The target is a response regulatory domain-containing protein from Alphaproteobacteria.

Target sequence: MSLPVPACPPDTELPDAIVRKTVLVIDDDITHRAVICRVADRAGFAAIGAETVEDAELLLGSHQFDCVTLDISLGARSGYDVLKALAKLGFDKPVLIVSGLDVAACRDAAEAARRLALDAVDPLQKPIDPAALRVRLDAARRRPGHIAV

Starting minibinder sequence: QKLLVIEVEVPAGASDDEEDKARDAAAKAVLEEQGLKPLAKEVEEHGFFAQARLKRIDGKLVFLRIFRDKGKFYTLVLLISDENAPPFRFRQ

A model of the two together, with the target as the first chain:
């Protein structure tokens, strides 16, 4: 068995037949990030990971994502820095907060995102239940973006 | 700047685990062929989805994705670009 290597397409576009909705998965733990990306793939997304705020900001400035999952516990300031960056960009697609913090902290982060006019969906605590994550991602894939105010 | 789009064939009726193994093997092989052995090792240790991210290696941005496609094919996309270029472009 060999890998066929087709000619590279032009550098400006992927073929439409392989374009999927995308999710930016922001989590600095390689194991957690891989799990989230796998579930997102099964939910019909093309998953793109970022392990740092810097990488997330670069990707957000370069690409239009249909959903973001955010580990707010990247470090207290760095997770909230991503929320501020999303708000500054006028990001109007679903944001799923995933955190190892307690229920109150997860709810507080989702509320902070909503105060920034972000579409924050019900958050998830770690350790992530793949079924619960799948439900959130399926719903996010079907949601239209809301209009920025 | 280099973009590779590779079709990965998986037998009809493959289980989720069989699909993942096929994607892992294809990703590892492509990364090894491109001289990206540290990334191939991450795929071996953590699966393909460890590489579904932006990475900076030796002055290059490296990005690997696999999309589920229709039928028995999956598309592997590997983008390698100068570190100052965007890692890839979606259709707007």
């Amino acid at each position: 068995m060999s890998l066929p290597v087709p000619a590279c397409p032009p550098d400006t576009e992927l073929p439409d037949a392989i374009v999927r909705k995308t999710v930016l998965v922001i989590d600095d733990d390689i194991t957690h990030r891989a799990v989230i990306c796998r579930v997102a793939d099964r939910a019909g997304f093309a998953a793109i990971g970022a392990e740092t705020v810097e990488d997330a900001e670069l990707l957000l400035g370069s690409h239009q994502f249909d959903c973001v999952t955010l580990d707010i516990s990247l470090g207290a300031r760095s997770g909230y820095d991503v929320l501020k960056a999303l708000a500054k960009l006028g990001f109007d697609k679903p944001v799923l907060i995933v955190s190892g913090l307690d229920v109150a902290a997860c709810r507080d982060a989702a509320e902070a995102a909503r105060r920034l006019a972000l579409d924050a969906v019900d958050p998830l605590q770690k350790p992530i239940d793949p079924a619960a994550l799948r439900v959130r991602l399926d719903a996010a894939r079907r949601r239209p973006g809301h209009i920025a105010v | 700047q280099k973009l590779l789009v590779i079709e990965v064939e998986v037998p009809a009726g493959a289980s989720d685990d069989e699909e993942d193994k096929a994607r892992d093997a294809a990703a590892k092989a492509v990364l090894e062929e491109q001289g990206l052995k540290p990334l191939a090792k991450e795929v071996e240790e953590h699966g393909f989805f460890a590489q579904a991210r932006l990475k900076r290696i030796d002055g290059k941005l490296v990005f690997l994705r696999i999309f589920r496609d229709k039928g028995k094919f999956y598309t592997l996309v590997l983008l390698i670009s100068d570190e100052n270029a965007p890692p890839f472009r979606f259709r707007q």

Every structure here, and every verdict on whether a change helps, harms or preserves binding, comes from computation rather than measurement.

Problem 1. What does arginine in place of Ala50, in a binder loop, do?

Solution. The variant ranks worse. Ala50 rests against the target's helical Ile30, whereas the arginine variant has no reliably predicted pose. A long, charged side chain probably fits this hydrophobic spot poorly. The starting design remains the parent sequence.

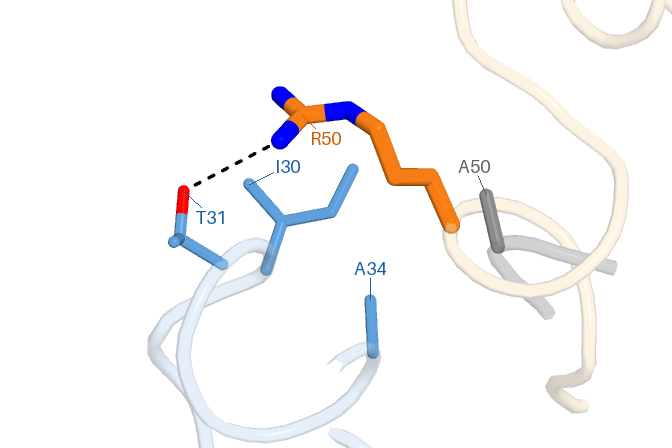
Arginine in place of Ala50 near target Ile30, Thr31 and Ala34, with the old side chain gray, the new one orange and target residues blue. In every panel, a dashed line is a polar contact in that particular model; the text follows the consensus of the predictions, so the two can differ.

Problem 2. How does the binder fare with phenylalanine in place of Glu42, in its second helix, and proline in place of the terminal Gln92?

Solution. Computed binding goes down, and the pair is dropped. Glu42 only grazes target Ile30, while Gln92 hydrogen-bonds to target Gln64. Proline lacks glutamine's side-chain amide, but without a trustworthy pose for the variant, neither replacement can be singled out.

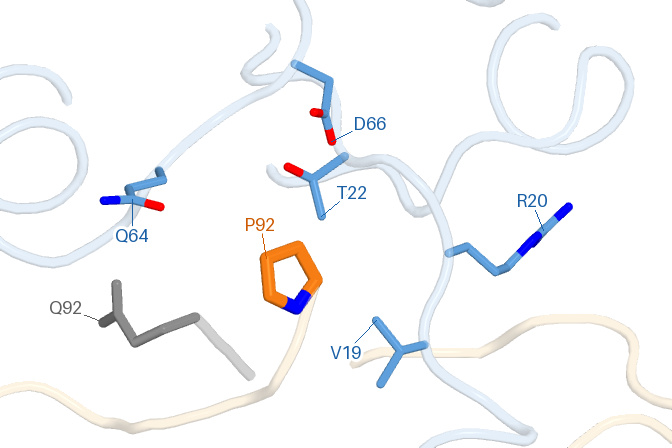
Proline in place of Gln92, overlaid on the parent's pose, near target Arg20, Thr22 and Gln64.

Problem 3. What follows from isoleucine in place of Leu3, in the binder's first strand?

Solution. It outperforms the parent in silico and is carried forward. Leucine touches target Pro9; isoleucine meets target Leu14 instead. The binder shifts, and its Arg65 gains a salt bridge to target Asp16, which its Phe67 now also touches. The differently branched side chain may seat the sheet better against the target's N-terminal loop.

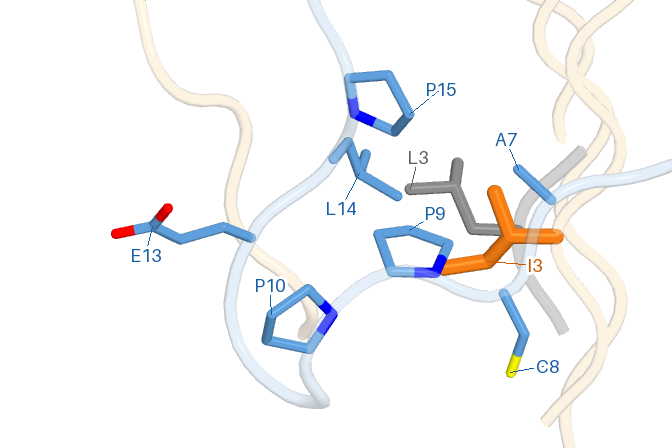
Isoleucine in place of Leu3, with target Pro9, Leu14 and Pro15.

Problem 4. What happens with methionine in place of loop residue Arg53 and lysine in place of Arg65, in the binder's third strand?

Solution. This pair ranks worse and is discarded. Arg53 lies against target Gly49 and forms a salt bridge with target Glu51, though near the like-charged Arg33; methionine merely brushes Gly49. Lys65 touches target Ile18 instead of pairing with Asp16. As the pose moves, binder Asp20 also loses its salt bridge to target Arg42. The combined losses may explain the drop.

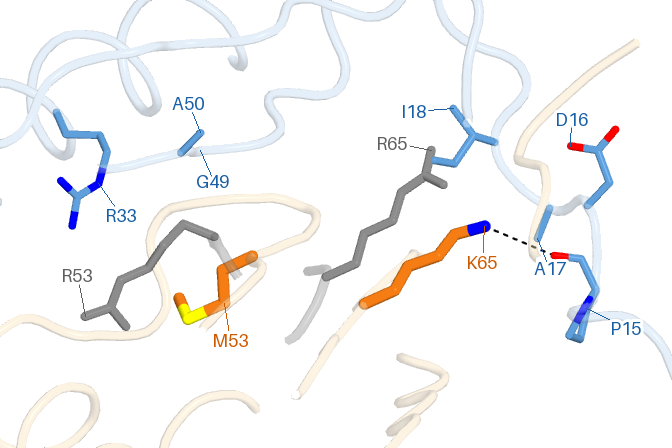
Lysine in place of Arg65 and methionine in place of Arg53, with target Asp16, Ile18, Arg33 and Gly49.

Problem 5. How does the binder respond to valine in place of Phe63, in its third strand, with tyrosine in place of loop residue Phe88?

Solution. Computed binding falls sharply, so the parent stays. Phe63 covers Ile48 on a target strand, and Phe88 has a backbone hydrogen bond with target Ser62. The variant cannot be placed with confidence. Valine may be too short to cover Ile48, although tyrosine could also be responsible.

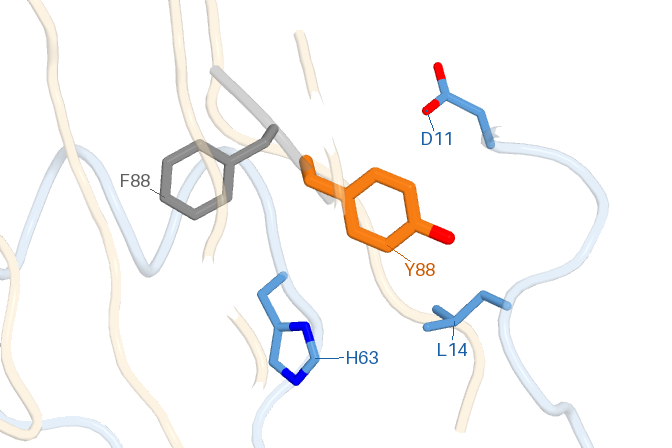
Tyrosine in place of Phe88, near target Asp11, Leu14 and His63.

Problem 6. What is the effect of leucine in place of the binder's Arg53?

Solution. Computed binding holds about level, and arginine is retained. Leucine gives up the salt bridge to target Glu51 but removes the like-charge encounter with target Arg33, lying against both Arg33 and Gly49. In the shifted pose, binder Glu42 pairs with Arg33 while approaching the like-charged Glu51. Gains and losses seem to cancel, so position 53 need not be charged.

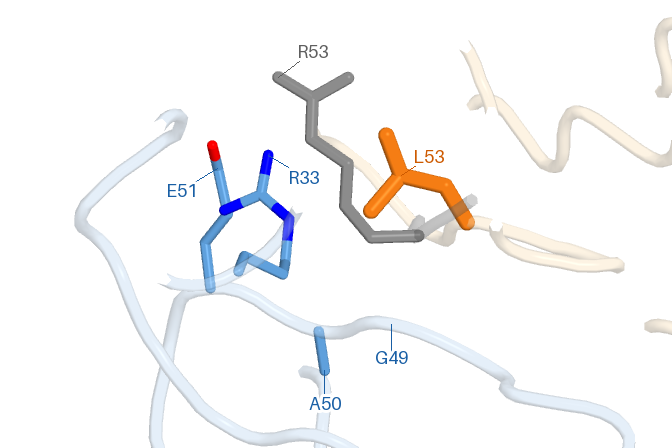
Leucine in place of Arg53, with target Arg33, Gly49 and Glu51.

Problem 7. What comes of methionine in place of Phe63 and glutamine in place of Ile66, both in the binder's third strand?

Solution. The variant ranks better and becomes the parent sequence. Ile66 has no lasting contact with the target, whereas glutamine hydrogen-bonds to the target's helical Asp41. Methionine touches target Ile48 more lightly than phenylalanine does, and binder Arg65 loses its bridge to target Asp16. An amide facing a carboxylate is a plausible source of the gain, but this round does not separate the replacements.

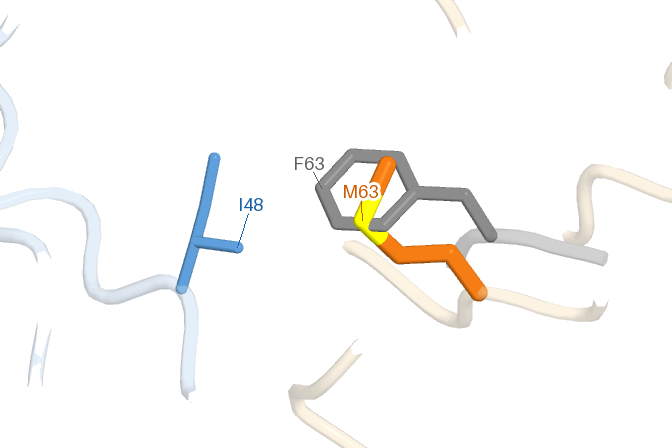
Methionine in place of Phe63, beside target Ile48.

Problem 8. Further along that strand, what does lysine in place of Arg68 do?

Solution. The ranking is essentially unchanged, and Arg68 stays. Both side chains sit near the like-charged target Arg20. Lysine adds close contact with it and a salt bridge to target Asp41, while binder Thr75 loses touch with target Pro15. That loss may offset the new bridge.

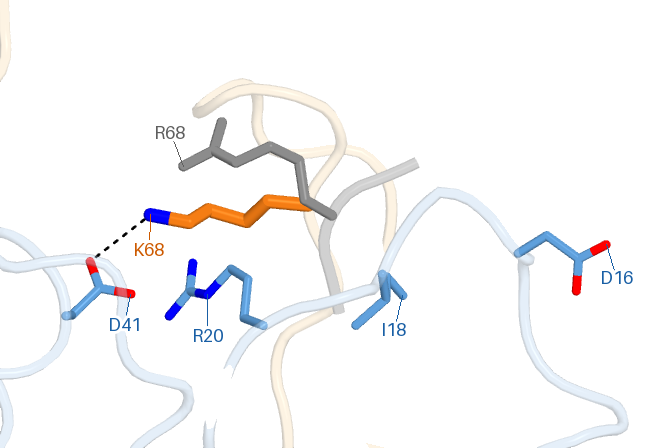
Lysine in place of Arg68, with target Ile18, Arg20 and Asp41.

Problem 9. How do glutamate in place of Ala50 and tyrosine in place of Arg89, both in binder loops, affect the design?

Solution. The variant underperforms badly in silico and is set aside. Glutamate still meets target Ile30, but the binder shifts and its Glu42 and His46 both leave that residue. Arg89 rests on target Ser62, whereas tyrosine only skims target His63. As in round 1, a larger, charged residue at position 50 may disturb the packing around Ile30, though tyrosine's share is unknown.

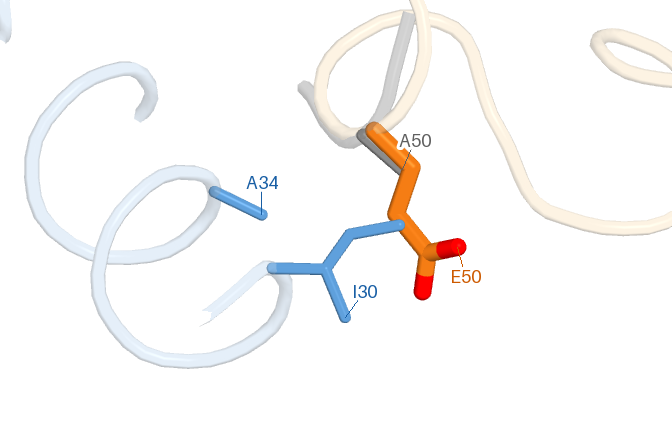
Glutamate in place of Ala50, near target Ile30 and Ala34.

Problem 10. What results from phenylalanine in place of Arg65, in the binder's third strand?

Solution. It ranks about the same, and the parent is kept. Arginine lies against target Ile48; the aromatic ring also reaches target Val19 and Ala46, a suitably hydrophobic patch. The pose moves, however, and target Asp41 loses its hydrogen bond with binder Gln66 while gaining a salt bridge with binder Arg23. The wider packing apparently brings no net advantage.

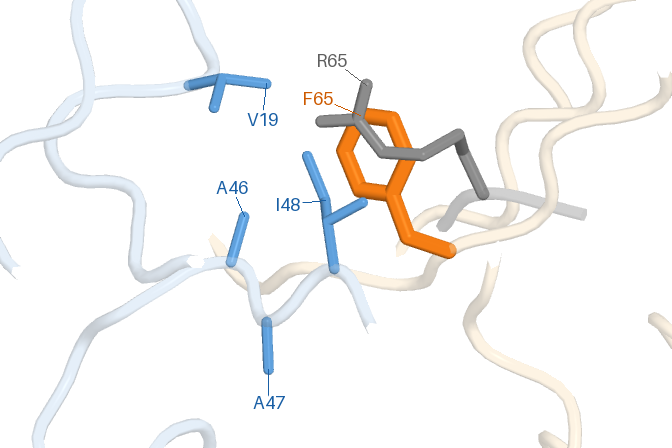
Phenylalanine in place of Arg65, with target Val19, Ala46 and Ile48.

Problem 11. What happens with glycine in place of Ala52, in a binder loop?

Solution. Computed binding drops steeply, so alanine stays. Ala52 forms a backbone-to-backbone hydrogen bond with Gly49 on a target strand, and the variant yields no dependable pose. Glycine could make the same bond, but its flexibility probably leaves the loop less able to hold the required shape.

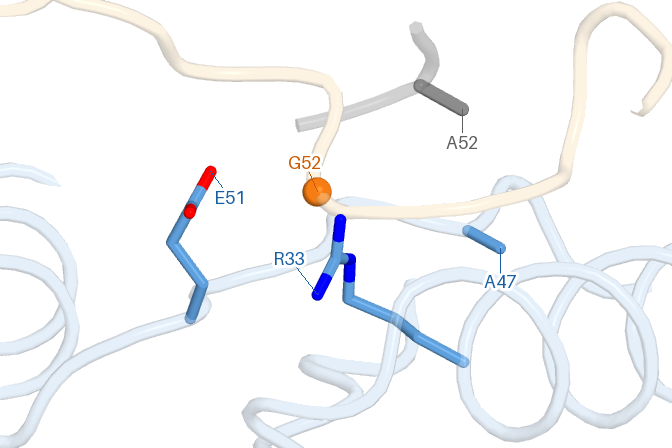
Glycine in place of Ala52, overlaid on the parent's pose, near target Arg33, Ala47 and Glu51.

Problem 12. How does the binder do with lysine in place of Arg53 and phenylalanine in place of Gln66?

Solution. It ranks far worse, and neither replacement is kept. Lysine preserves arginine's contacts with target Gly49 and Glu51, as well as the like-charge approach to Arg33. Phenylalanine cannot reproduce the hydrogen bond to target Asp41 and only grazes that residue and Ala46. The binder also shifts. Since position 53 tolerates leucine, suspicion falls on position 66, though this remains an inference.

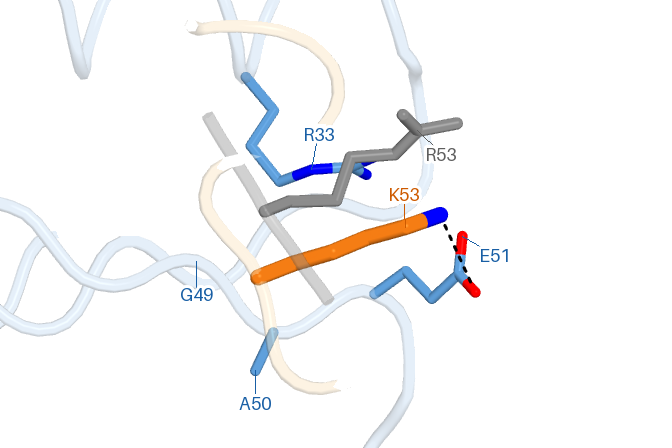
Lysine in place of Arg53, with target Arg33, Gly49 and Glu51.

Problem 13. What does proline in place of Leu54, just before the binder's second strand, do?

Solution. Computed binding goes up, and proline joins the parent sequence. Like leucine, it nestles against the target's helical Asp55 and Leu59, although the backbone hydrogen bond to target Gly49 disappears. In the adjusted pose, binder His46 gains a backbone hydrogen bond with target Arg38, and binder Met63 settles onto target Ile48. Proline may stiffen the loop in a favorable shape.

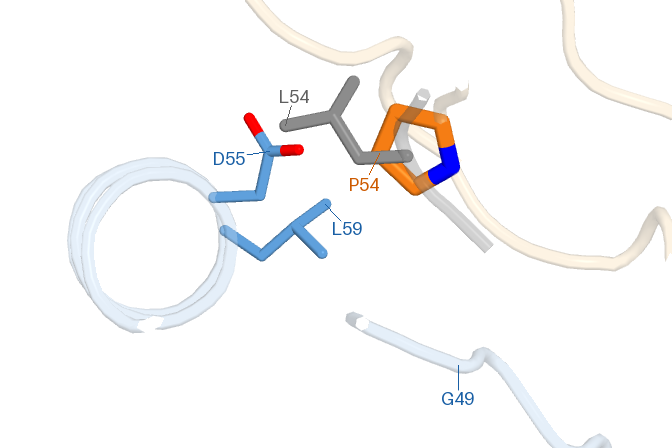
Proline in place of Leu54, with target Gly49, Asp55 and Leu59.

Problem 14. What follows from lysine in place of Met63 and tyrosine in place of Asp69, both in the binder's third strand?

Solution. The pair underperforms by a wide margin in silico and is dropped. Met63 covers target Ile48, while Asp69 has only a glancing contact with target Asp16. No credible pose emerges for the variant. A charge against hydrophobic Ile48 is a likely problem, but the bulky tyrosine may contribute.

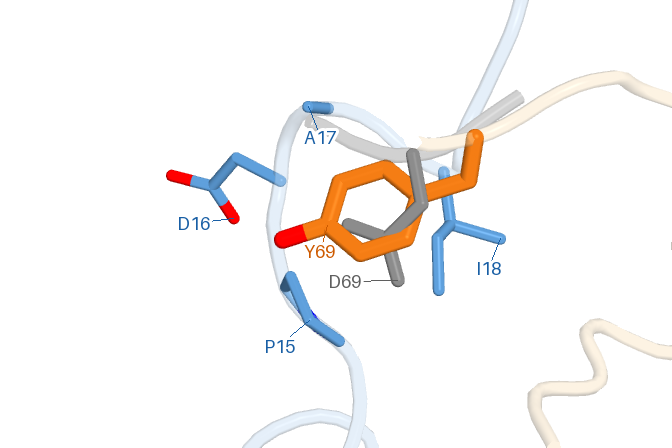
Tyrosine in place of Asp69, near target Pro15, Asp16 and Ile18.

Problem 15. What is the effect of leucine in place of Arg56, in the binder's second strand?

Solution. The variant ranks worse, so arginine stays. Arg56 forms a salt bridge with target Asp55, whereas leucine finds no stable partner. The binder moves, and its His46 loses the hydrogen bond to target Arg38. The charge pair probably helps anchor this edge of the interface.

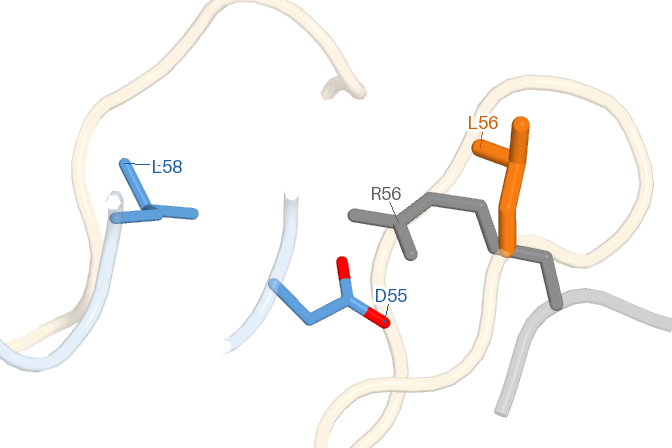
Leucine in place of Arg56, near target Asp55 and Leu58.

The best design carries Ile3, Pro54, Met63 and Gln66. It ranks far better than the start, and its interface is predicted with confidence.

Final sequence: QKILVIEVEVPAGASDDEEDKARDAAAKAVLEEQGLKPLAKEVEEHGFFAQARPKRIDGKLVMLRQFRDKGKFYTLVLLISDENAPPFRFRQ

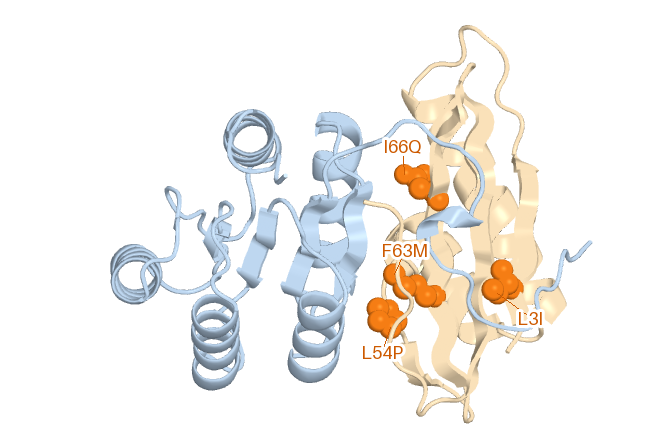
The final complex, with the target pale blue, the binder pale orange and side chains that differ from the start as orange spheres.

Against this target, the predictions favor a firm binder loop spanning a helix and a strand. Binder Phe49 lays its ring against target Ala34, Cys37, Arg38 and Asp41; small Ala50, with Glu42 and His46, meets target Ile30; Ala52 bonds to the backbone of target Gly49; and Pro54 fits against target Asp55 and Leu59. In the binder's sheet, they favor isoleucine at 3 and, as a pair, hydrophobic methionine at 63 over target Ile48 and polar glutamine at 66 facing target Asp41.

Complementary charges complete the modelled interface: binder Arg56 with target Asp55, Lys55 with Glu51, Asp20 with Arg42, and Arg23 and Arg68 with Asp41. Binder positions 53, 65 and 68 tolerate leucine, phenylalanine and lysine, respectively. The predictions disfavor arginine at 50, glycine at 52 and leucine at 56. With less certainty, because each comes with a second replacement, they also argue against glutamate at 50, valine or lysine at 63, and phenylalanine at 66.